# Antibody Fv designs against 4a-hydroxytetrahydrobiopterin dehydratase

The target is 4a-hydroxytetrahydrobiopterin dehydratase from a Betaproteobacteria bacterium.

Target sequence: MQTIDPEAFMIQLNQALDDALIGPNGWRLVDEKACIERRYSFGNFRSCFAFMTQMALYSEHHDHHPCWQQDGSHLVIELHSHDVAGLSKRDLNWAIEAERLYGKSNPSGDDQSKNAL

Starting Fv, numbered sequentially along each chain: VH: EVQLVESGGGLVQPGGSLRLSCVASGLDYLGNALSWVRQAPGKGLEWVSAIVGSRSYTYYSDSVKGRFTISRDSSMNTLYLQMDSLRVEDTAVYFCARETLAYNEEDGTYTLVMEYWGQGTLVTVSS VL: QSVVTQPPSVSAAPGQKVTISCSGGSFDDDGNEVSWYQQLPGTAPKLLIYDDSKRPSGIPDRFSGSKSGTSATLDITGLQTGDEADYYCGTFDYSRASWVFGGGTKLTVL

Predicted complex (target, then binder):
Amino acid sequence: MQTIDPEAFMIQLNQALDDALIGPNGWRLVDEKACIERRYSFGNFRSCFAFMTQMALYSEHHDHHPCWQQDGSHLVIELHSHDVAGLSKRDLNWAIEAERLYGKSNPSGDDQSKNAL
Amino acid sequence: EVQLVESGGGLVQPGGSLRLSCVASGLDYLGNALSWVRQAPGKGLEWVSAIVGSRSYTYYSDSVKGRFTISRDSSMNTLYLQMDSLRVEDTAVYFCARETLAYNEEDGTYTLVMEYWGQGTLVTVSS
Amino acid sequence: QSVVTQPPSVSAAPGQKVTISCSGGSFDDDGNEVSWYQQLPGTAPKLLIYDDSKRPSGIPDRFSGSKSGTSATLDITGLQTGDEADYYCGTFDYSRASWVFGGGTKLTVL
């Protein structure tokens, strides 16, 4: 499994995701540790937990799990790949899928995801 | 459907400059990469440069870095390749291509694909 | 990324099967999916296979791809004279954010 240079990773993520989803209000690099962070807000706890349930099933299917913290209707996610001590294509796929599901569960335009395909 | 049409090729002397254009239609998402890929006479395909994302990040192969500049217009419909300090080795047909992300429903994963290609424009660098 | 290598040429008679190989050190299991392109004489490349084995709409099933370890293959069955072309494999190198193509294989149908 190859690591992806963090700068190149964010550019490749931006190929899949709109500009609004890259940077302080979307996916961002954390302290050059080759770890990315995303913060989501939901209308209520139920929506947050439903999103987490879907992403937990995705995580199990791909054997790739986030570190995340949930508080009420808010979710903070950290991603990286322990196997390669950095970012990998598994992190890329996870982040893109998260935005697909978040966009479907939160159609009001907050944190619009999505993109090609 | 996506269509890509290149223009601007021609004959130029070594050390000269040339600007290629690629007019794209049917682009549904501007974040996908647009690339130049070249093919020297009788040779294979060589990736040259790409412009990626809606913020227009640019990448270059080592063979052209510092000499070529990729860009696109404000409408995002026209891709450019400014070629400076041209060498005989730059003689090639230059293709415009667009990458897409293909979704694998079986795995829930994404793959980059060089899906759409233009017909190419010939650049000849000769004294 | 390492070099992507293809044989320079292959040939077979109409109706036969041909296999075109492609090798690259990065092809094993790390998400470096292989795509295949057909270039008919005097034309632009056309996507034949992506994600190692998938066919885009409009590509007949006599074209098939596979990948195992560091080797990828394109199989063409029921060869037709219209299949005479150059065939390229390609992959995206995520570490360098660039595409790498094989040298191409010329298919002659005799």
């Amino acid at each position: 499994m190859q690591t992806i240079d963090p700068e190149a990773f964010m550019i490749q993520l931006n190929q899949a995701l709109d500009d609004a989803l890259i940077g302080p209000n979307g996916w961002r690099l954390v302290d050059e540790k080759a770890c990315i962070e995303r913060r989501y807000s939901f209308g209520n706890f139920r929506s947050c937990f439903a999103f987490m349930t879907q992403m937990a099933l995705y995580s199990e299917h791909h054997d790739h799990h986030p570190c995340w913290q949930q508080d009420g209707s808010h979710l903070v996610i950290e991603l990286h790949s322990h196997d390669v001590a950095g970012l990998s294509k598994r992190d890329l796929n996870w982040a893109i899928e998260a935005e697909r599901l978040y966009g479907k569960s939160n159609p009001s335009g907050d944190d619009q995801s999505k993109n090609a395909l | 459907e996506v269509q890509l049409v290149e223009s601007g090729g021609g004959l130029v002397q070594p050390g000269g400059s040339l600007r290629l254009s690629c007019v794209a239609s049917g682009l549904d998402y501007l974040g996908n990469a647009l690339s130049w890929v070249r093919q020297a006479p009788g040779k294979g395909l060589e990736w040259v440069s790409a412009i990626v994302g809606s913020r227009s990040y640019t990448y270059y192969s080592d063979s052209v870095k510092g000499r070529f500049t990729i860009s696109r217009d404000s409408s995002m419909n026209t891709l450019y390749l400014q070629m400076d300090s041209l060498r005989v080795e730059d003689t090639a047909v230059y293709f415009c291509a667009r990458e897409t992300l293909a979704y694998n429903e079986e795995d829930g994963t994404y793959t980059l694909v060089m899906e759409y290609w233009g017909q190419g424009t010939l650049v000849t660098v000769s004294s | 990324q390492s070099v992507v290598t293809q044989p320079p040429s292959v040939s077979a008679a109409p109706g036969q099967k041909v296999t075109i190989s492609c090798s690259g050190g990065s092809f094993d299991d790390d998400g470096n999916e292989v795509s295949w392109y057909q270039q008919l004489p005097g034309t632009a490349p056309k996507l034949l296979i992506y994600d190692d084995s998938k066919r885009p709409s409009g590509i007949p099933d006599r074209f098939s791809g596979s990948k195992s370890g560091t080797s990828a293959t394109l199989d063409i069955t029921g060869l037709q004279t219209g299949d005479e072309a150059d065939y390229y494999c390609g992959t995206f190198d995520y570490s360098r954010a660039s595409w790498v193509f094989g040298g191409g294989t010329k298919l002659t149908v005799l």

All structures and binding outcomes here are computed predictions, and none has been measured.

Design 1. Heavy-chain V to I at position 52 leaves predicted binding about the same. Both side chains rest against target I11 and Q15, so the extra carbon finds no new partner. The starting Fv remains the parent sequence.

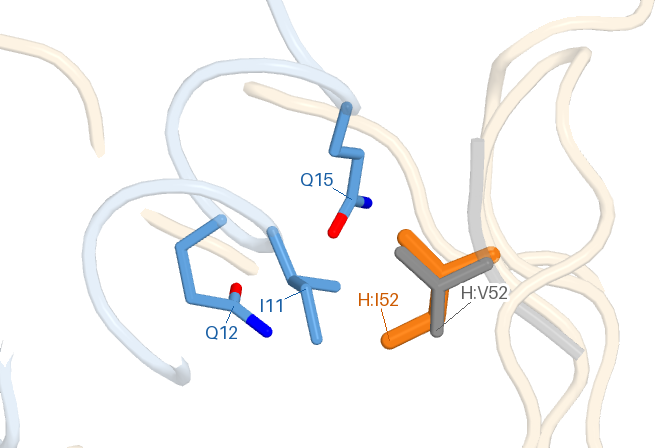
Heavy-chain V to I at position 52 near target I11, Q12 and Q15, with the old side chain gray, the new one orange and target residues blue. Dashes in these pictures mark polar contacts in a single prediction; some don't hold up in repeat predictions, and the text doesn't count them.

Design 2. Heavy-chain T to S at position 111, light-chain S to K at position 26 and light-chain G to R at position 31 together give a far poorer predicted binder. The original residues only graze target K89 and Q2, and the variant has no reliable pose. Added positive charge near target K89 may be responsible, but no mutation is isolated, and none is kept.

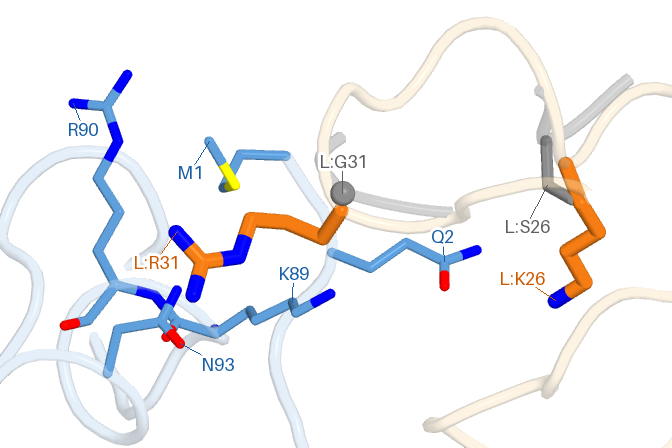
Light-chain G to R at position 31 and S to K at position 26, laid onto the earlier pose near target Q2, K89 and R90.

Design 3. Three heavy-chain mutations, Y to F at position 29, L to R at position 101 and Y to M at position 110, are predicted to stabilize the complex. R101 keeps leucine's contact with target A16, reaches Q15 and forms a salt bridge with D18. F29 loses touch with target Q15, while M110 retains target N93 and I96 but drops the backbone hydrogen bond to K89. Heavy-chain R55 also loses its salt bridge to target D19. Credit cannot be divided here, and all three enter the parent sequence.

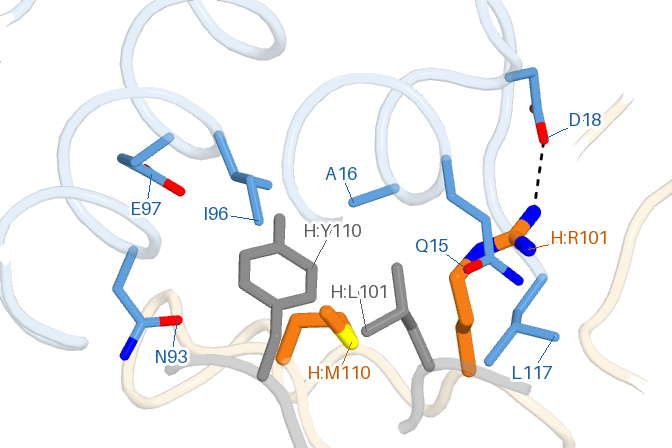
Heavy-chain Y to M at position 110 and L to R at position 101, with target Q15, A16, D18, N93 and I96.

Design 4. Heavy-chain G to E at position 108 with light-chain Y to S at position 94 underperforms in silico. The glycine's backbone hydrogen bond to target Y58 gives way to side-chain packing that puts a negative charge beside target E97. The small serine hydrogen-bonds to target Q12 but gives up tyrosine's contacts with K89 and L92, and the pose shifts. Repulsion or lost packing could explain the result, and both mutations are dropped.

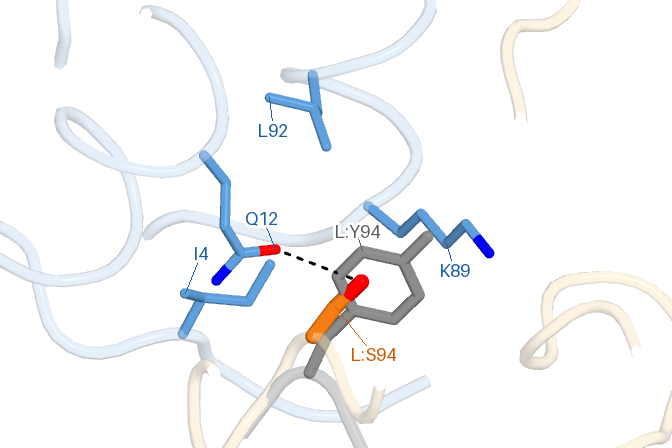
Light-chain Y to S at position 94, with target I4, Q12, K89 and L92.

Design 5. With heavy-chain Y to R at position 103, the Fv is expected to be a weaker binder. Tyrosine hydrogen-bonds to target E97 and R100, whereas arginine forms a salt bridge with E97 but brings like charge close to R100. Heavy-chain R101 also loses its salt bridge to target D18. The trade appears unfavorable in this parent sequence, so Y103 stays.

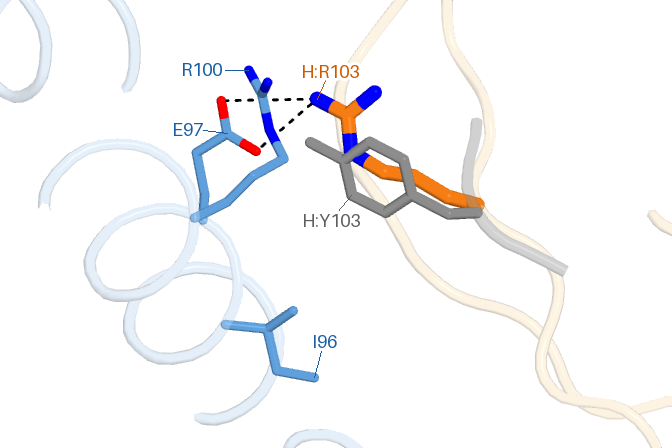
Heavy-chain Y to R at position 103, with target I96, E97 and R100.

Design 6. Heavy-chain G to F at position 53 and light-chain S to Q at position 26 make little difference in silico. The phenylalanine finds no lasting partner, and the glutamine, like the serine, only brushes target Q2. New heavy-chain contacts with target K114 bring no net benefit, and neither mutation is retained.

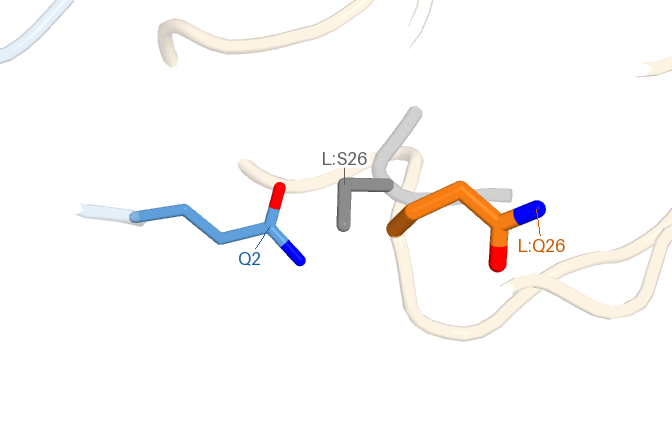
Light-chain S to Q at position 26, with target Q2.

Design 7. Heavy-chain N to R at position 32 plus light-chain Y to Q at position 94 is predicted to destabilize the complex severely. No dependable pose emerges. N32 only skims target Q15, whereas Y94 lies against target I4, K89 and L92. Losing the ring is a plausible cause, though the bulky arginine could also be responsible. The parent sequence stands.

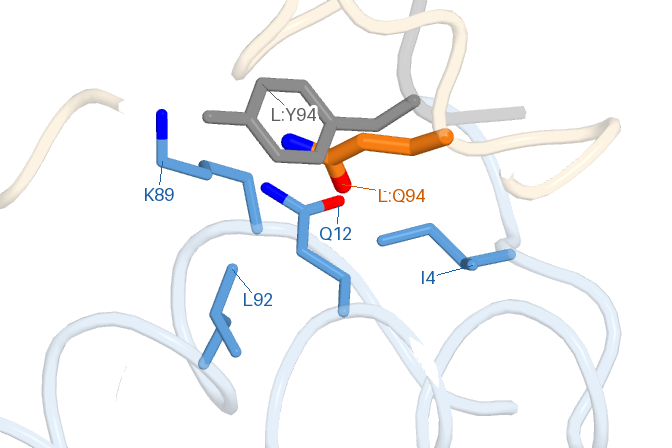
Light-chain Y to Q at position 94, with target I4, Q12, K89 and L92.

Design 8. Heavy-chain Y to N at position 103 yields a much poorer predicted binder and is discarded. With no trustworthy pose, its contacts cannot be read. Asparagine is probably too short to reach target E97 and lie along R100, as both tyrosine and arginine do.

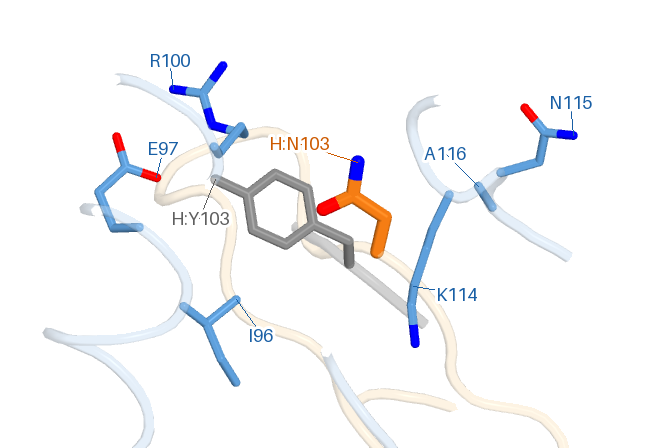
Heavy-chain Y to N at position 103, with target I96, E97 and R100.

Design 9. Light-chain G to A at position 31 is predicted to be about neutral. The new methyl group meets target M1 and K89, but neighboring light-chain D30 loses its salt bridge to target R90. These effects may cancel, and glycine stays.

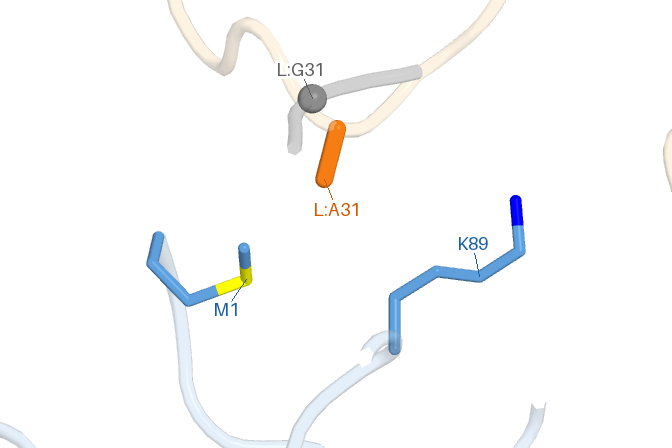
Light-chain G to A at position 31, with target M1 and K89.

Design 10. Heavy-chain M to Y at position 110, a reversion, outperforms the parent sequence in silico. Tyrosine keeps the contacts with target N93 and I96, adds packing on A16 and L92, and restores the backbone hydrogen bond to K89. The broad ring seems to fill this nonpolar patch better than flexible methionine, suggesting that design 3 gained through its other mutations. Y110 is carried forward.

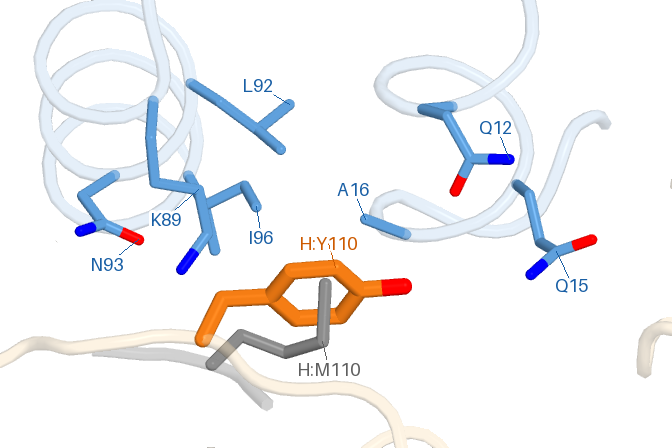
Heavy-chain M to Y at position 110, with target A16, K89, L92, N93 and I96.

Design 11. Reverting heavy-chain F to Y at position 29 is predicted to destabilize the complex. Phenylalanine has no steady target partner, while tyrosine gains a hydrogen bond to the backbone of target Q15. However, heavy-chain R101, Y103 and Y110 lose packing on target Q15, I96 and L92, respectively. The new bond may come at the expense of how the heavy-chain CDR3 loop sits. F29 stays.

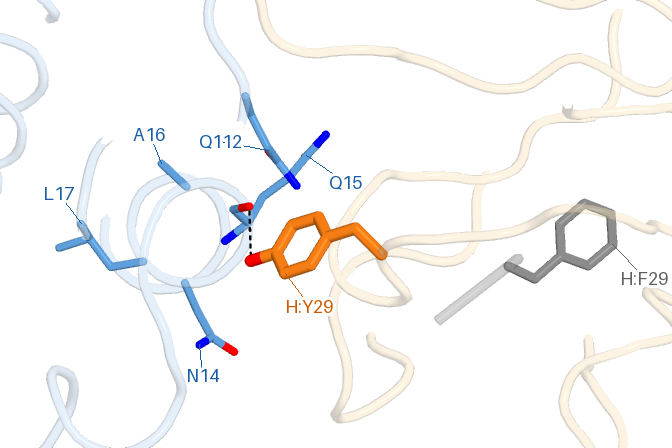
Heavy-chain F to Y at position 29, with the old binder laid onto the new pose near target N14, Q15 and A16.

Design 12. Heavy-chain R to L at position 101 with light-chain S to N at position 95 is expected to be a weaker binder. Leucine touches only target A16, giving up arginine's hydrogen bond and packing at Q15. The asparagine exchanges target Q2 for the backbone of D5. Heavy-chain Y110 also loses target A16 and L92. Either mutation could be responsible, and neither is kept.

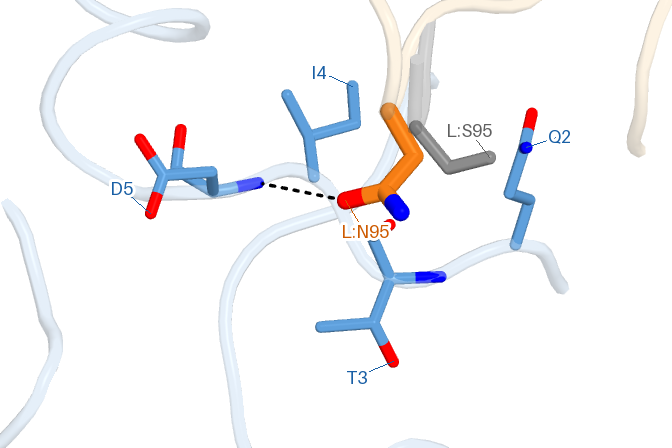
Light-chain S to N at position 95, with target Q2, T3, I4 and D5.

Design 13. Heavy-chain Y to R at position 103, now alongside Y110, gives a better predicted binder. As in design 5, arginine pairs with target E97 and lies along the like-charged R100. This time heavy-chain S54 also gains hydrogen bonds to target N14. The local contacts do not explain the opposite outcomes, but the two parent sequences differ only at heavy-chain position 110, so tyrosine there may seat the loop in a way that suits arginine. R103 joins the parent sequence.

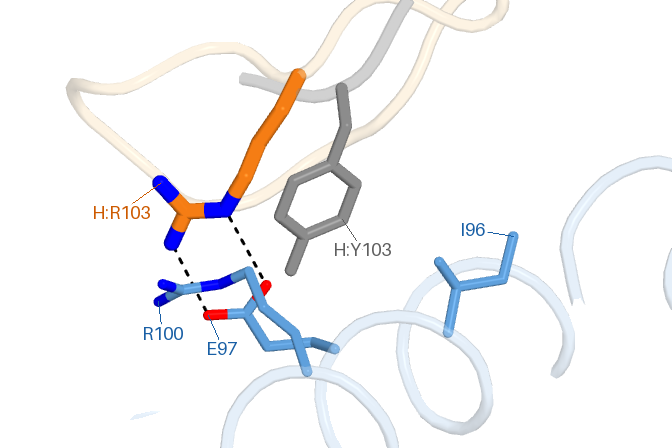
Heavy-chain Y to R at position 103, with target I96, E97 and R100.

Design 14. Heavy-chain T to D at position 109 underperforms in silico. Threonine sits lightly against target Y58, H62 and N93. Aspartate hydrogen-bonds to N93, but heavy-chain Y110 loses its backbone bond to that same residue. The exchange probably does not repay the cost of partly burying a charge, and T109 stays.

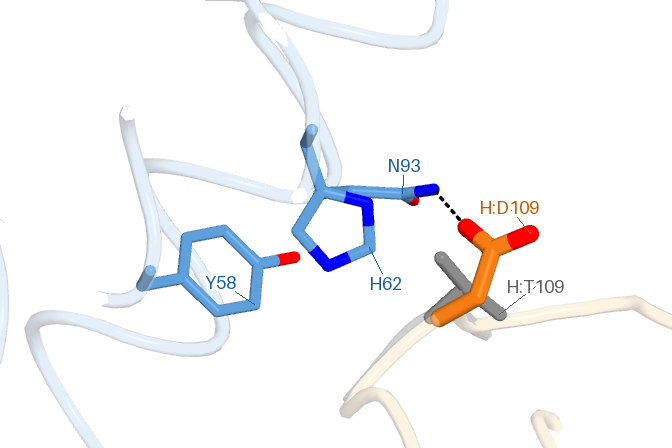
Heavy-chain T to D at position 109, with target Y58, H62 and N93.

Design 15. Two heavy-chain mutations, R to Y at position 101 and D to T at position 107, are predicted to stabilize the complex. Arginine hydrogen-bonds to target Q12 and Q15 and touches A16 and I96. Tyrosine keeps a bond to Q12 and lays its ring against Q15, A16 and L92, which plausibly suits this partly polar, partly greasy surface. T107 preserves the backbone bond to target H62, and heavy-chain Y110 regains its own to target K89. Both mutations are carried forward, with their separate effects unknown.

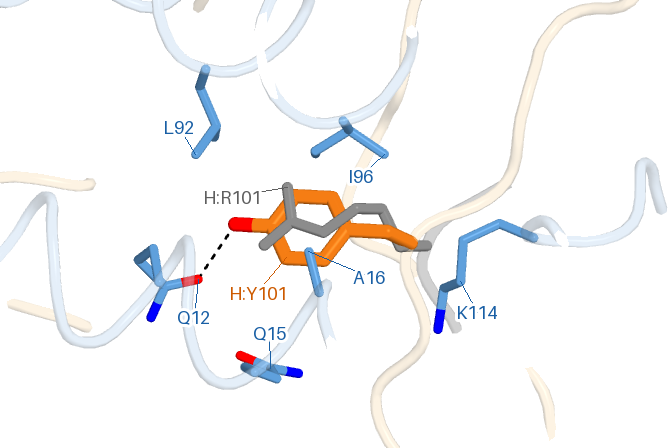
Heavy-chain R to Y at position 101, with target Q12, Q15, A16, L92 and I96.

Design 16. With heavy-chain Y to M at position 110, the Fv is expected to be a far weaker binder. Methionine keeps only the packing on target I96, losing the backbone bonds to K89 and N93 and all contact with E97. Heavy-chain E99 and G108 also lose backbone bonds to target Q15 and Y58. The tyrosine appears to anchor the whole loop, and it stays.

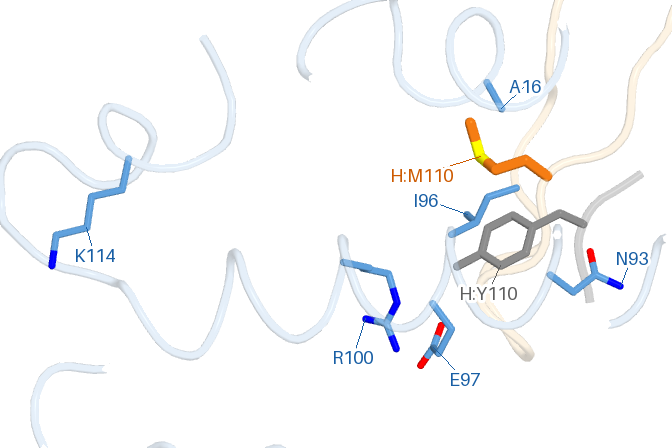
Heavy-chain Y to M at position 110, with target N93, I96 and E97.

Design 17. Heavy-chain G to Q at position 31 and light-chain Y to W at position 50 leave predicted stability essentially unchanged. The glutamine skirts more of the target, around N14 to D19, without engaging it. Tryptophan meets target L117 just as tyrosine does. Neither is adopted.

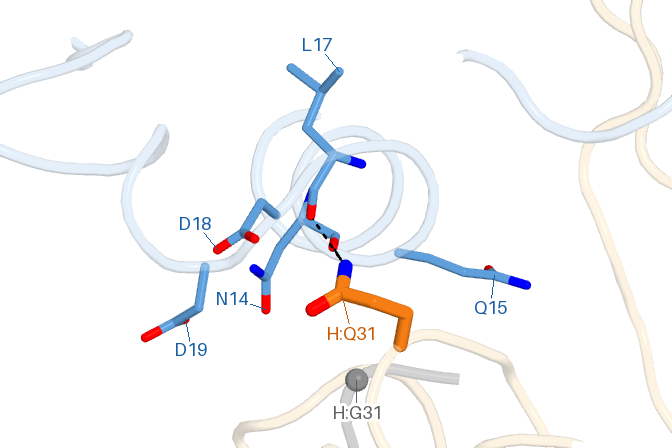
Heavy-chain G to Q at position 31, with target N14, Q15, L17, D18 and D19.

The best overall is design 15, a far better predicted binder than the starting Fv, with a confidently modelled interface. Its net mutations are all heavy-chain: Y to F at position 29, L to Y at position 101, Y to R at position 103 and D to T at position 107.

Final sequence: VH: EVQLVESGGGLVQPGGSLRLSCVASGLDFLGNALSWVRQAPGKGLEWVSAIVGSRSYTYYSDSVKGRFTISRDSSMNTLYLQMDSLRVEDTAVYFCARETYARNEETGTYTLVMEYWGQGTLVTVSS VL: QSVVTQPPSVSAAPGQKVTISCSGGSFDDDGNEVSWYQQLPGTAPKLLIYDDSKRPSGIPDRFSGSKSGTSATLDITGLQTGDEADYYCGTFDYSRASWVFGGGTKLTVL

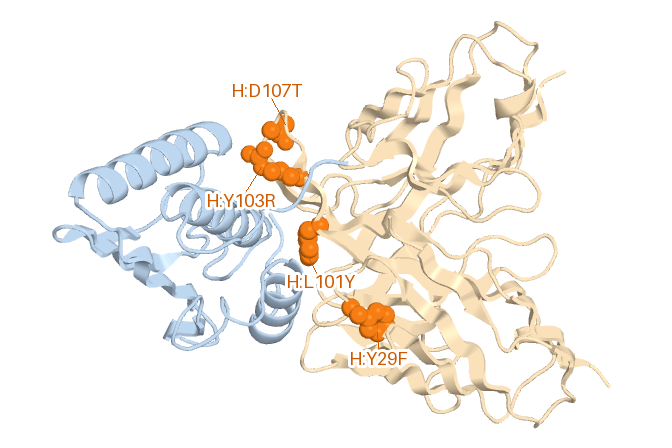
The final complex, with the target pale blue, the binder pale orange and side chains that differ from the start as orange spheres.

The predictions favor a heavy-chain CDR3 loop seated against the target helices that carry Q12 to A16 and K89 to R100. The clearest preference is tyrosine at heavy-chain position 110, with its side chain on target I96 and E97 and its backbone bonded to K89 and N93. Heavy-chain position 103 favors a long side chain that reaches target E97 and R100, with arginine preferred over tyrosine only when Y110 is present. Heavy-chain Y101 covers target Q12, Q15, A16 and L92, though its benefit is seen only together with T107. Heavy-chain T107 and G108 supply backbone bonds to target H62 and Y58, and phenylalanine is favored over tyrosine at heavy-chain position 29.

On the light chain, the models support keeping aromatic Y94 against target I4, Q12 and K89, and acidic D30 and E33 opposite target R90 and K89, although none is tested alone. They disfavor methionine at heavy-chain position 110, asparagine at 103 and aspartate at 109. Combined mutations also hint against an acid near target E97 or added positive charge near K89. Extra bulk at the rim brings no clear predicted gain, and a new hydrogen bond tends not to help when it disturbs the central loop's contacts.